The surface covered by the binder is one face of a helix, with the loops and helical segment beside it, on a Fic family protein from Capnocytophaga. The binder is a nanobody (VHH) of 118 residues, numbered sequentially rather than by an antibody scheme. Every structure described here, and every gain, loss or lack of change, is estimated by computation rather than measured.

Target sequence: QGVENSRSKTQGVKRQGVKRQGVEKARSNKKEKIIERIIAFCQEPHTLQEIAQELGFSDRYKMKRKYINPLLGDVLQMTSVESKNAPTQKYVVISK

Starting binder sequence: QVQLVESGGGLVQAGGSLRLSCAASGSDFRVPGMGWYRQAPGKQRDFLAVIGSDGKTYYADSVKGRFTISRDNAKNTAYLQMNSLKVEDTAVYYCAAIFFPRNIMRYWGQGTQVTVSS

Co-folded model of the target and the binder:
């Protein structure tokens, strides 16, 4: 019964002290670690293939859609506008 | 939120070594990534090294083999060991903190001067 009401604010407050420690560590898990790795690796420009190899992805275009595209414009920039989809296109963290 | 304090800069002769420190404070959560950059007068700020919360490191080619980044997660402190220093390494060295998911390089330190004399 209490578990089914996990959306309840009462359950959130009760769990907040203990769950906050565990939830914060869990929220820094797989997806955030992948984005952290991309940002660290892309302090210098790299191609999708290089990024995928560094992070262990076999499908670089699936990786691009899931992790790179949401970062474009705010976090990452492409190094060549003429080669948007070219395999030689590189991605780098916006240094500004 | 996060404050960065660099230390360890100074004057050193070419061929010498320096160890820079960057302590991050003012936050209840671990800084996910920490990096070092430098800026010589009239030049753009250059990337040197970065280390993630998992200890993975990446270096600019210009310093690979001479500089080593490390961190102490318990202290939220990053270190840059600089060996075989050259006159062209003269610059203000900046620490940066990387936070997810909101911002990259959200916080910069004030910088520490490194001067390499021949």
């Amino acid at each position: 019964q209490g578990v089914e009401n996990s959306r309840s604010k009462t359950q959130g407050v009760k769990r907040q002290g203990v769950k906050r420690q565990g939830v914060e560590k869990a929220r820094s898990n797989k997806k955030e670690k992948i984005i952290e790795r991309i940002i660290a690796f892309c302090q210098e420009p790299h191609t999708l293939q290089e990024i995928a190899q560094e992070l262990g992805f076999s499908d670089r275009y699936k990786m691009k859609r899931k992790y790179i595209n949401p970062l474009l414009g705010d976090v990452l920039q492409m190094t060549s506008v003429e080669s948007k989809n070219a395999p030689t296109q590189k991605y780098v963290v916006i240094s500004k | 939120q996060v404050q960065l304090v660099e230390s360890g800069g100074g004057l050193v002769q070419a061929g010498g070594s320096l160890r820079l420190s960057c302590a991050a404070s003012g936050s209840d959560f671990r800084v996910p990534g920490m990096g070092w950059y430098r800026q010589a007068p009239g030049k753009q700020r250059d990337f040197l090294a970065v280390i993630g919360s998992d200890g993975k490191t990446y270096y600019a080619d210009s310093v690979k083999g001479r500089f080593t980044i490390s961190r102490d997660n318990a202290k939220n402190t990053a270190y840059l060991q600089m060996n075989s220093l050259k006159v062209e390494d003269t610059a203000v060295y900046y620490c940066a903190a990387i936070f997810f998911p909101r911002n990259i390089m959200r916080y910069w330190g004030q910088g520490t001067q490194v001067t390499v004399s021949s």

Each variant carries one substitution, made in the best design so far and compared with it.

## Variant 1: position 54

The verdict on D to G at position 54 is a predicted loss of affinity. In the starting design, this CDR2 aspartate forms a salt bridge with target R37, although it also lies near the like charge of target E36. Glycine removes both interactions, and the variant has no reliable modelled pose. The attraction may matter more than the repulsion.

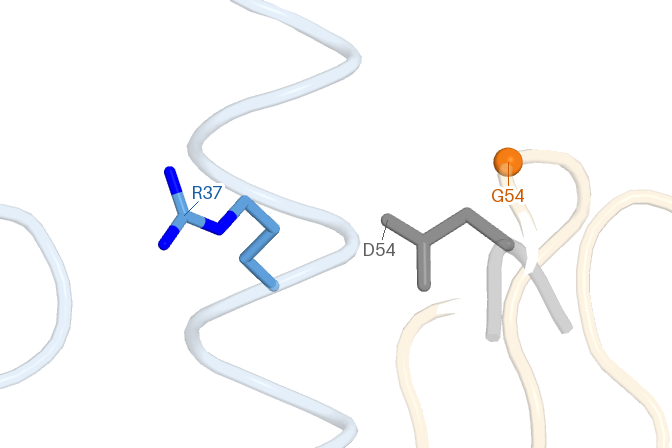
D to G at binder position 54 beside target R37, with the old side chain in gray, the new residue in orange and the target's residues in blue. Throughout, dashed lines are the polar contacts of just the one model drawn; the text counts only contacts that most of the models share.

## Variant 2: position 56

With K to G at position 56, predicted affinity sinks below that of the starting design. This CDR2 lysine lies against target R37 and pairs its charge with target E54. Glycine can do neither, which plausibly explains why no dependable pose emerges.

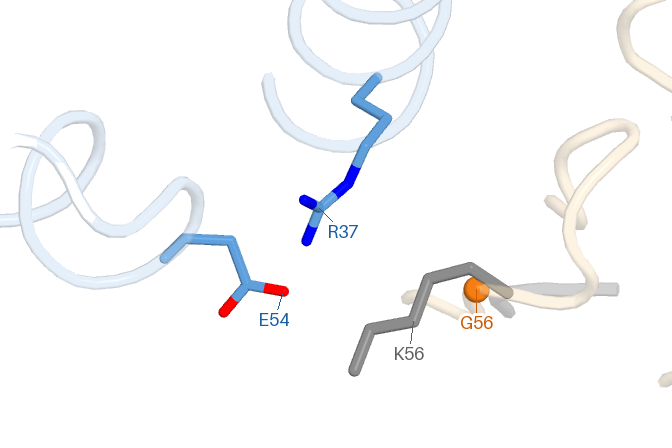
K to G at binder position 56, with target R37 and E54.

## Variant 3: position 54

After D to S at position 54, modelled binding deteriorates. Serine keeps a small polar side chain but cannot form the salt bridge with target R37, and the pose is again uncertain. Since serine and glycine both fall short, the negative charge seems useful in the starting design.

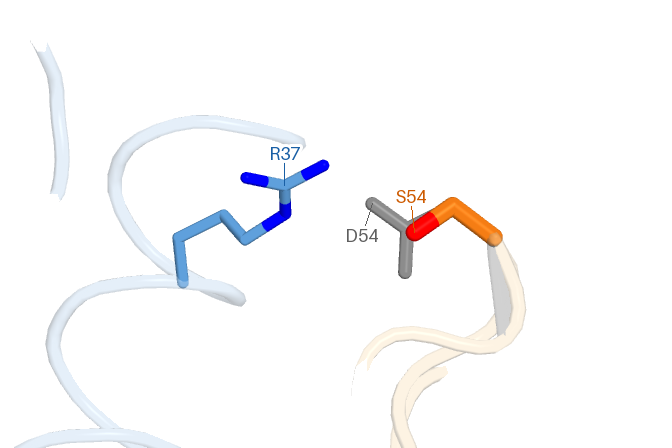
D to S at binder position 54 near target R37, with the variant laid onto the earlier design's pose.

## Variant 4: position 32

With P to D at position 32 in place, binding is expected to be about the same as for the starting design. The CDR1 proline rests on target E36, whereas aspartate brings a like charge close to it. The pose shifts and binder I98 loses contact with target I39, yet these apparent drawbacks carry no clear cost. The proline is kept.

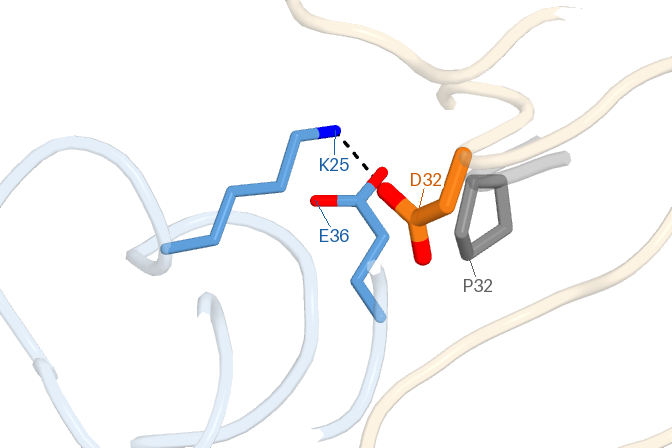
P to D at binder position 32, with target K25 and E36.

## Variant 5: position 58

For Y to N at position 58, the computed result is a loss. The CDR2 tyrosine packs against target A40, F41 and E54 and hydrogen-bonds to E54. Asparagine can form hydrogen bonds but probably lacks the reach and flat surface to cover this patch, and the variant cannot be placed with confidence.

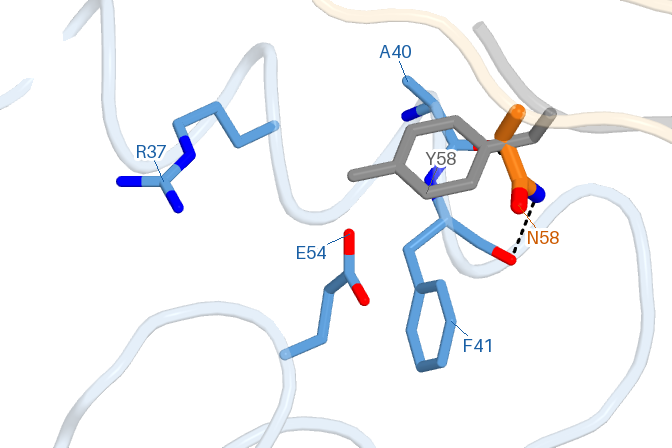
Y to N at binder position 58, with target R37, A40, F41 and E54.

## Variant 6: position 104

The variant with I to L at position 104 has a predicted affinity far above that of the starting design. Both residues contact target V75 from CDR3, and binder I98 loses its contact with target I39, so the contacts do not explain the gain. Leucine branches farther from the backbone and may fit this hydrophobic spot more comfortably. This variant becomes the best design so far.

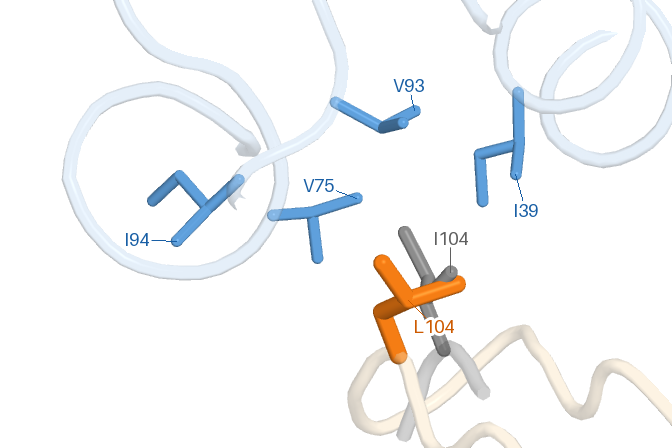
I to L at binder position 104, with target I39, V75, V93 and I94.

## Variant 7: position 102

Following R to F at position 102, binding is predicted to weaken. Neither side chain makes a lasting target contact from this CDR3 position, but the pose shifts. Binder F100 trades target I39 for E32, binder D54 regains a salt bridge with target R37, and binder K56 no longer brings its charge near R37. The cost may be indirect, arising from the lost hydrophobic packing on I39.

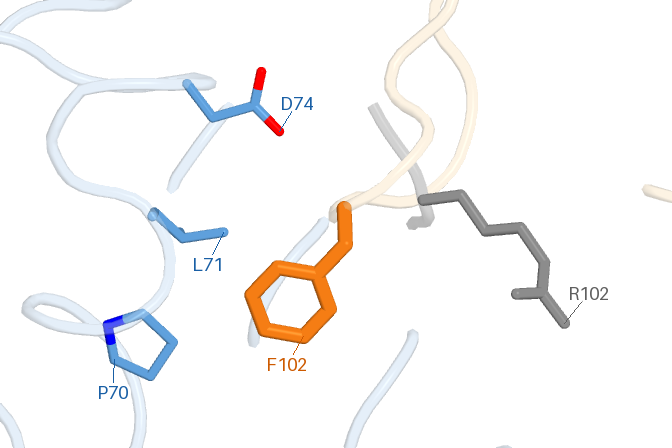
R to F at binder position 102, with target P70, L71 and D74.

## Variant 8: position 104

With L to F at position 104, modelled binding is about as strong as for the best design so far. In a shifted pose, phenylalanine keeps the contact with target V75, adds I39 and V93, and makes a backbone hydrogen bond to target S6. Binder D54 also pairs with target R37. The site appears to accept a larger hydrophobic group without rewarding it, and leucine stays.

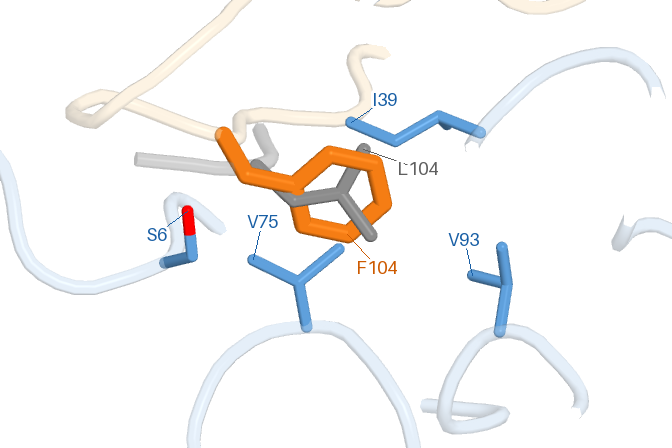
L to F at binder position 104 with target S6, I39, V75 and V93, the old binder being laid onto the new pose.

## Variant 9: position 58

The verdict on Y to G at position 58 is a large predicted loss. Glycine removes both the ring that covers target A40 and F41 and the hydroxyl that bonds to target E54. No reliable pose remains, suggesting that the tyrosine anchors the interface.

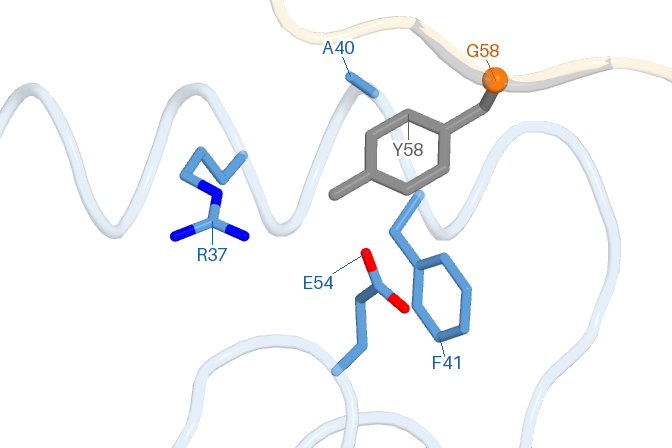
Y to G at binder position 58 with target R37, A40, F41 and E54, the variant being laid onto the earlier design's pose.

## Variant 10: position 106

For R to I at position 106, computed affinity drops below that of the best design so far. The CDR3 arginine hydrogen-bonds to target Q43 and to the backbone of target I94. Isoleucine makes no steady contact, and the pose moves. This polar edge seems to call for a long hydrogen-bond donor.

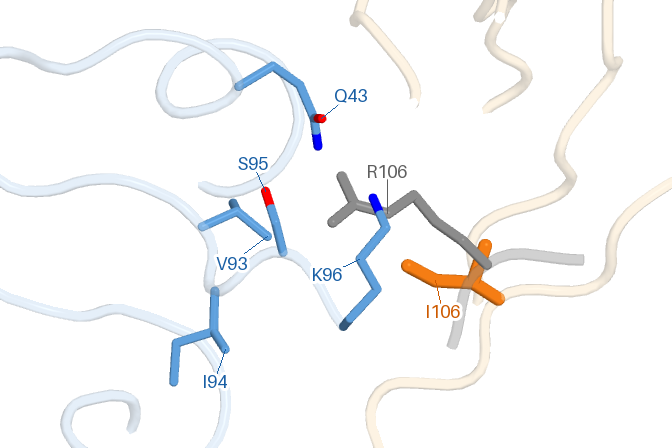
R to I at binder position 106, with target Q43, V93, I94, S95 and K96.

## Variant 11: position 58

After Y to L at position 58, predicted binding deteriorates sharply. Leucine could in principle pack against target A40 and F41, but it has neither the tyrosine's flat ring nor a donor for target E54. No trustworthy pose is found, so hydrophobicity alone appears insufficient.

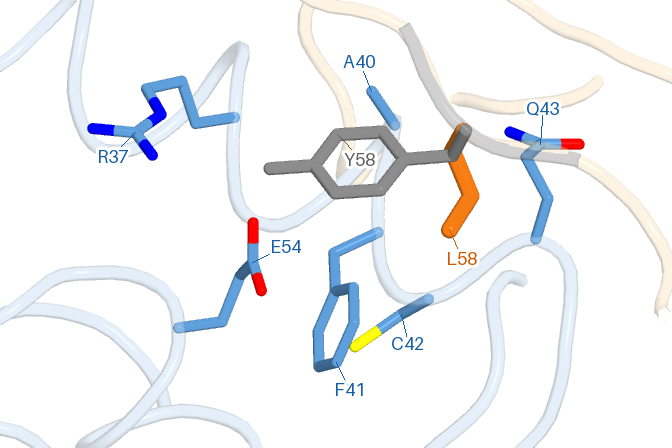
Y to L at binder position 58 with target R37, A40, F41, C42, Q43 and E54, the variant being laid onto the earlier design's pose.

## Variant 12: position 58

With Y to W at position 58 in place, binding is expected to be much weaker than for the best design so far. Tryptophan retains the packing on target A40 and F41 and a hydrogen bond to E54, while its other packing moves from E54 to R37. So small a change in contacts hardly accounts for the loss. The site may be sensitive to the exact ring size and donor position.

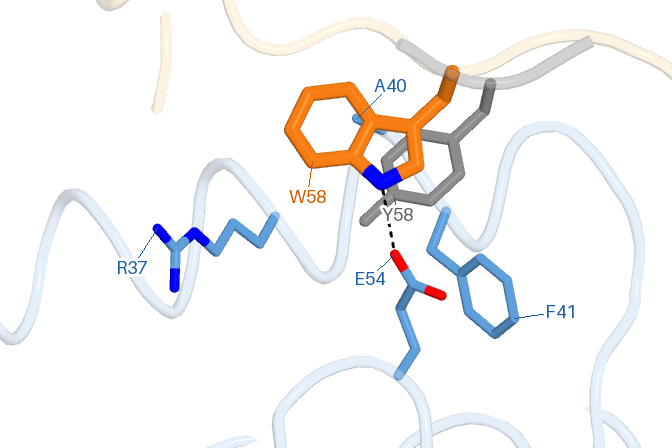
Y to W at binder position 58, with target R37, A40, F41 and E54.

## Variant 13: position 32

For P to F at position 32, the computed result is neutral. The proline now only grazes target E36, and phenylalanine finds no steady partner. The pose shifts and binder N103 meets target N5, without evident benefit. The substitution is not carried forward.

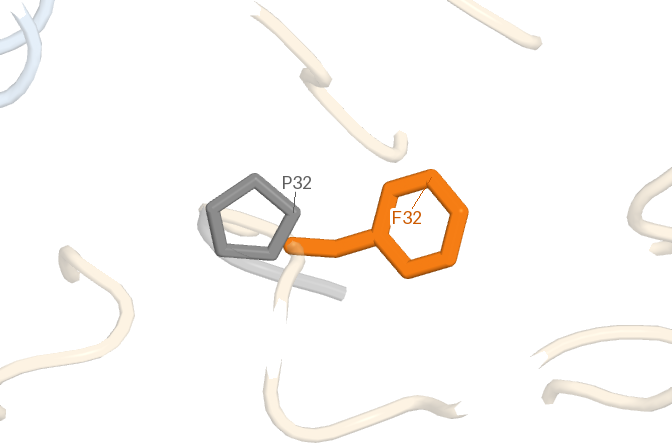
P to F at binder position 32, with the old binder laid onto the new pose and no target residue close enough to be drawn.

## Variant 14: position 52

The variant with G to L at position 52 has a predicted affinity above that of the best design so far. The CDR2 glycine scarcely reaches target E36, whereas leucine packs against E36, R37 and A40. It probably fills a gap over alanine and the nonpolar stems of the two charged residues, outweighing a lost hydrogen bond between binder S53 and target E36. The substitution is carried forward alongside L104.

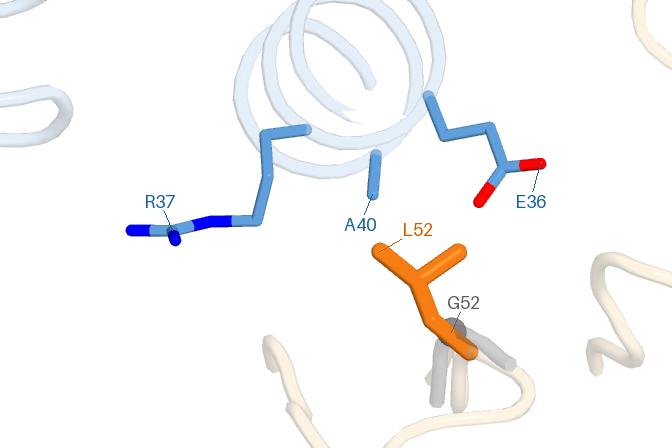
G to L at binder position 52, with target E36, R37 and A40.

## Variant 15: position 58

Following Y to R at position 58, modelled binding worsens greatly. The tyrosine now hydrogen-bonds to both target R37 and E54. Arginine keeps the packing on target A40 and F41 but neither bond, and in the shifted pose binder K56 loses its contacts with R37 and E54. Binder S53 regains hydrogen bonds to target E36, which apparently cannot compensate.

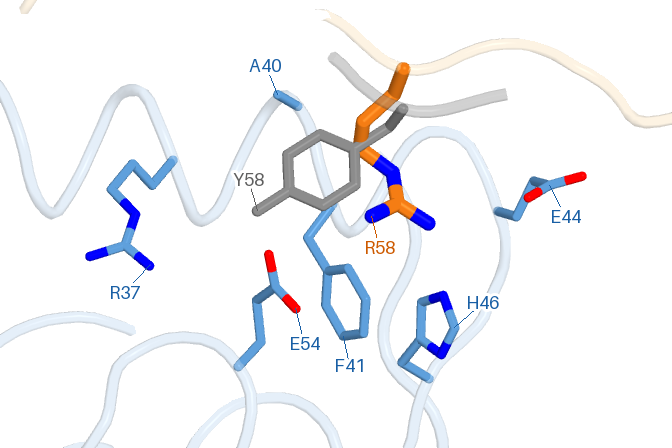
Y to R at binder position 58, with target R37, A40, F41, E44, H46 and E54.

## Variant 16: position 32

With P to K at position 32, predicted binding is about the same as for the best design so far. Lysine turns a marginal contact with target E36 into packing and a salt bridge. Yet acidic, aromatic and basic residues all leave the outcome level here, perhaps because the position is exposed and water screens any charge. The proline is retained.

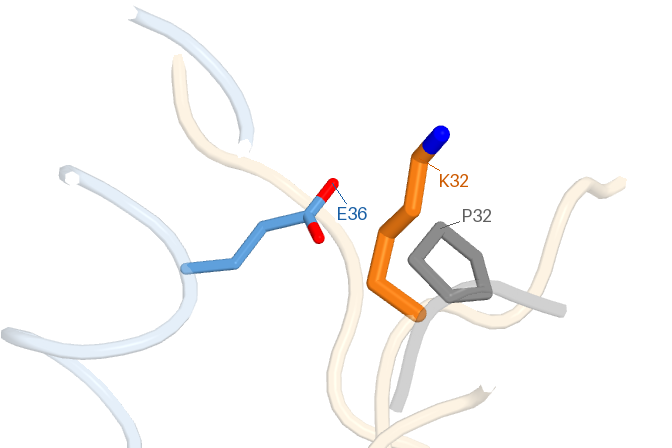
P to K at binder position 32, with target E36.

## Variant 17: position 58

The verdict on Y to K at position 58 is a large predicted loss. Lysine still lies against target A40 and F41, but it hydrogen-bonds to target H46 instead of R37 and E54. The pose shifts, and the salt bridge from binder K56 to target E54 breaks. As with arginine, a flexible positive side chain seems to disturb the network around E54.

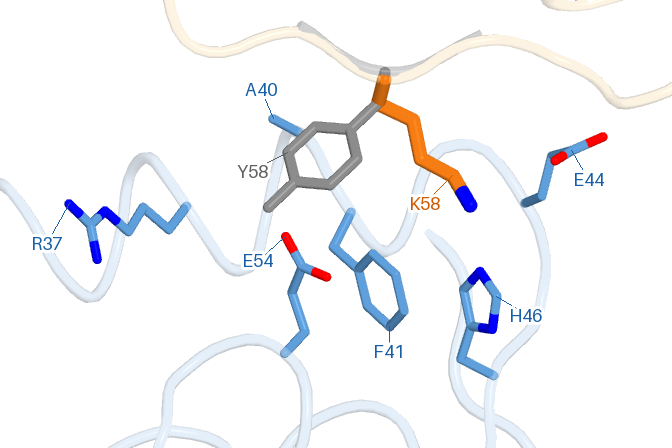
Y to K at binder position 58, with target R37, A40, F41, E44, H46 and E54.

## Variant 18: position 33

For G to L at position 33, computed affinity rises above that of the best design so far. The CDR1 glycine has no steady target contact, while leucine packs against target E36, I39 and A40. The pose adjusts, adding packing of binder P32 on target E36 and binder F100 on target I35, and a hydrogen bond from binder R106 to target Q43. Filling space over the helix is a likely source of the gain, and the substitution is kept.

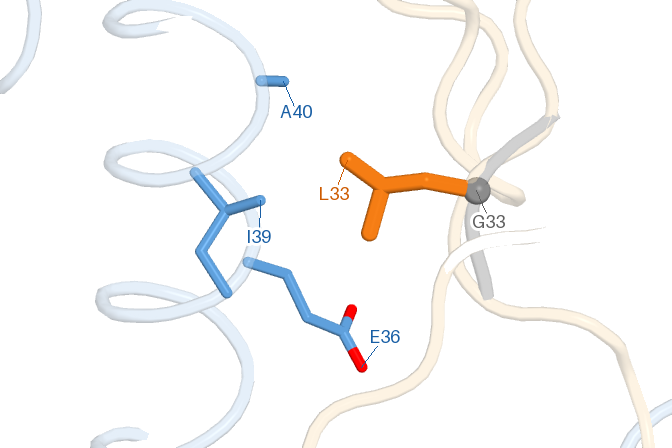
G to L at binder position 33 with target E36, I39 and A40, the old binder being laid onto the new pose.

## The final design and the target's preferences

The best design overall is variant 18, which carries G to L at positions 33 and 52 and I to L at position 104. Its interface is modelled with confidence, and its predicted binding is far better than that of the starting design.

Final binder sequence: QVQLVESGGGLVQAGGSLRLSCAASGSDFRVPLMGWYRQAPGKQRDFLAVILSDGKTYYADSVKGRFTISRDNAKNTAYLQMNSLKVEDTAVYYCAAIFFPRNLMRYWGQGTQVTVSS

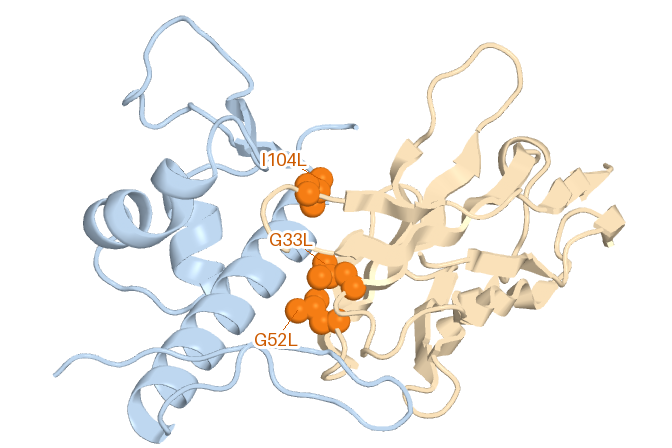
The whole final complex, with the target in pale blue, the binder in pale orange and the side chains that differ from the start as orange spheres.

The predictions favor close hydrophobic coverage of the target helix around E36, R37, I39 and A40, with leucine preferred to glycine at binder positions 33 and 52. Binder F100 covers target I35 and I39, while L104 meets target I39, V75 and V93. At position 104, leucine does much better than isoleucine, and phenylalanine offers nothing further.

Beside this core, the predictions favor specific polar partners. Binder position 58 calls for tyrosine, whose ring covers target A40 and F41 while its hydroxyl bonds to R37 and E54. A lysine at binder position 56 pairs with target E54, and an arginine at 106 reaches target Q43 and the I94 backbone. From the framework, binder Y37 bonds to target Q43 and binder F47 lies against Q43 and E44, though neither is varied here.

The predictions argue against replacing binder Y58, even with another aromatic residue, and against removing the charged side chains of K56 and R106. Changes to binder D54 and R102 also prove costly, although neither has a steady target contact in the final design. Binder position 32 tolerates very different side chains, but even a salt bridge from there to target E36 brings no predicted gain.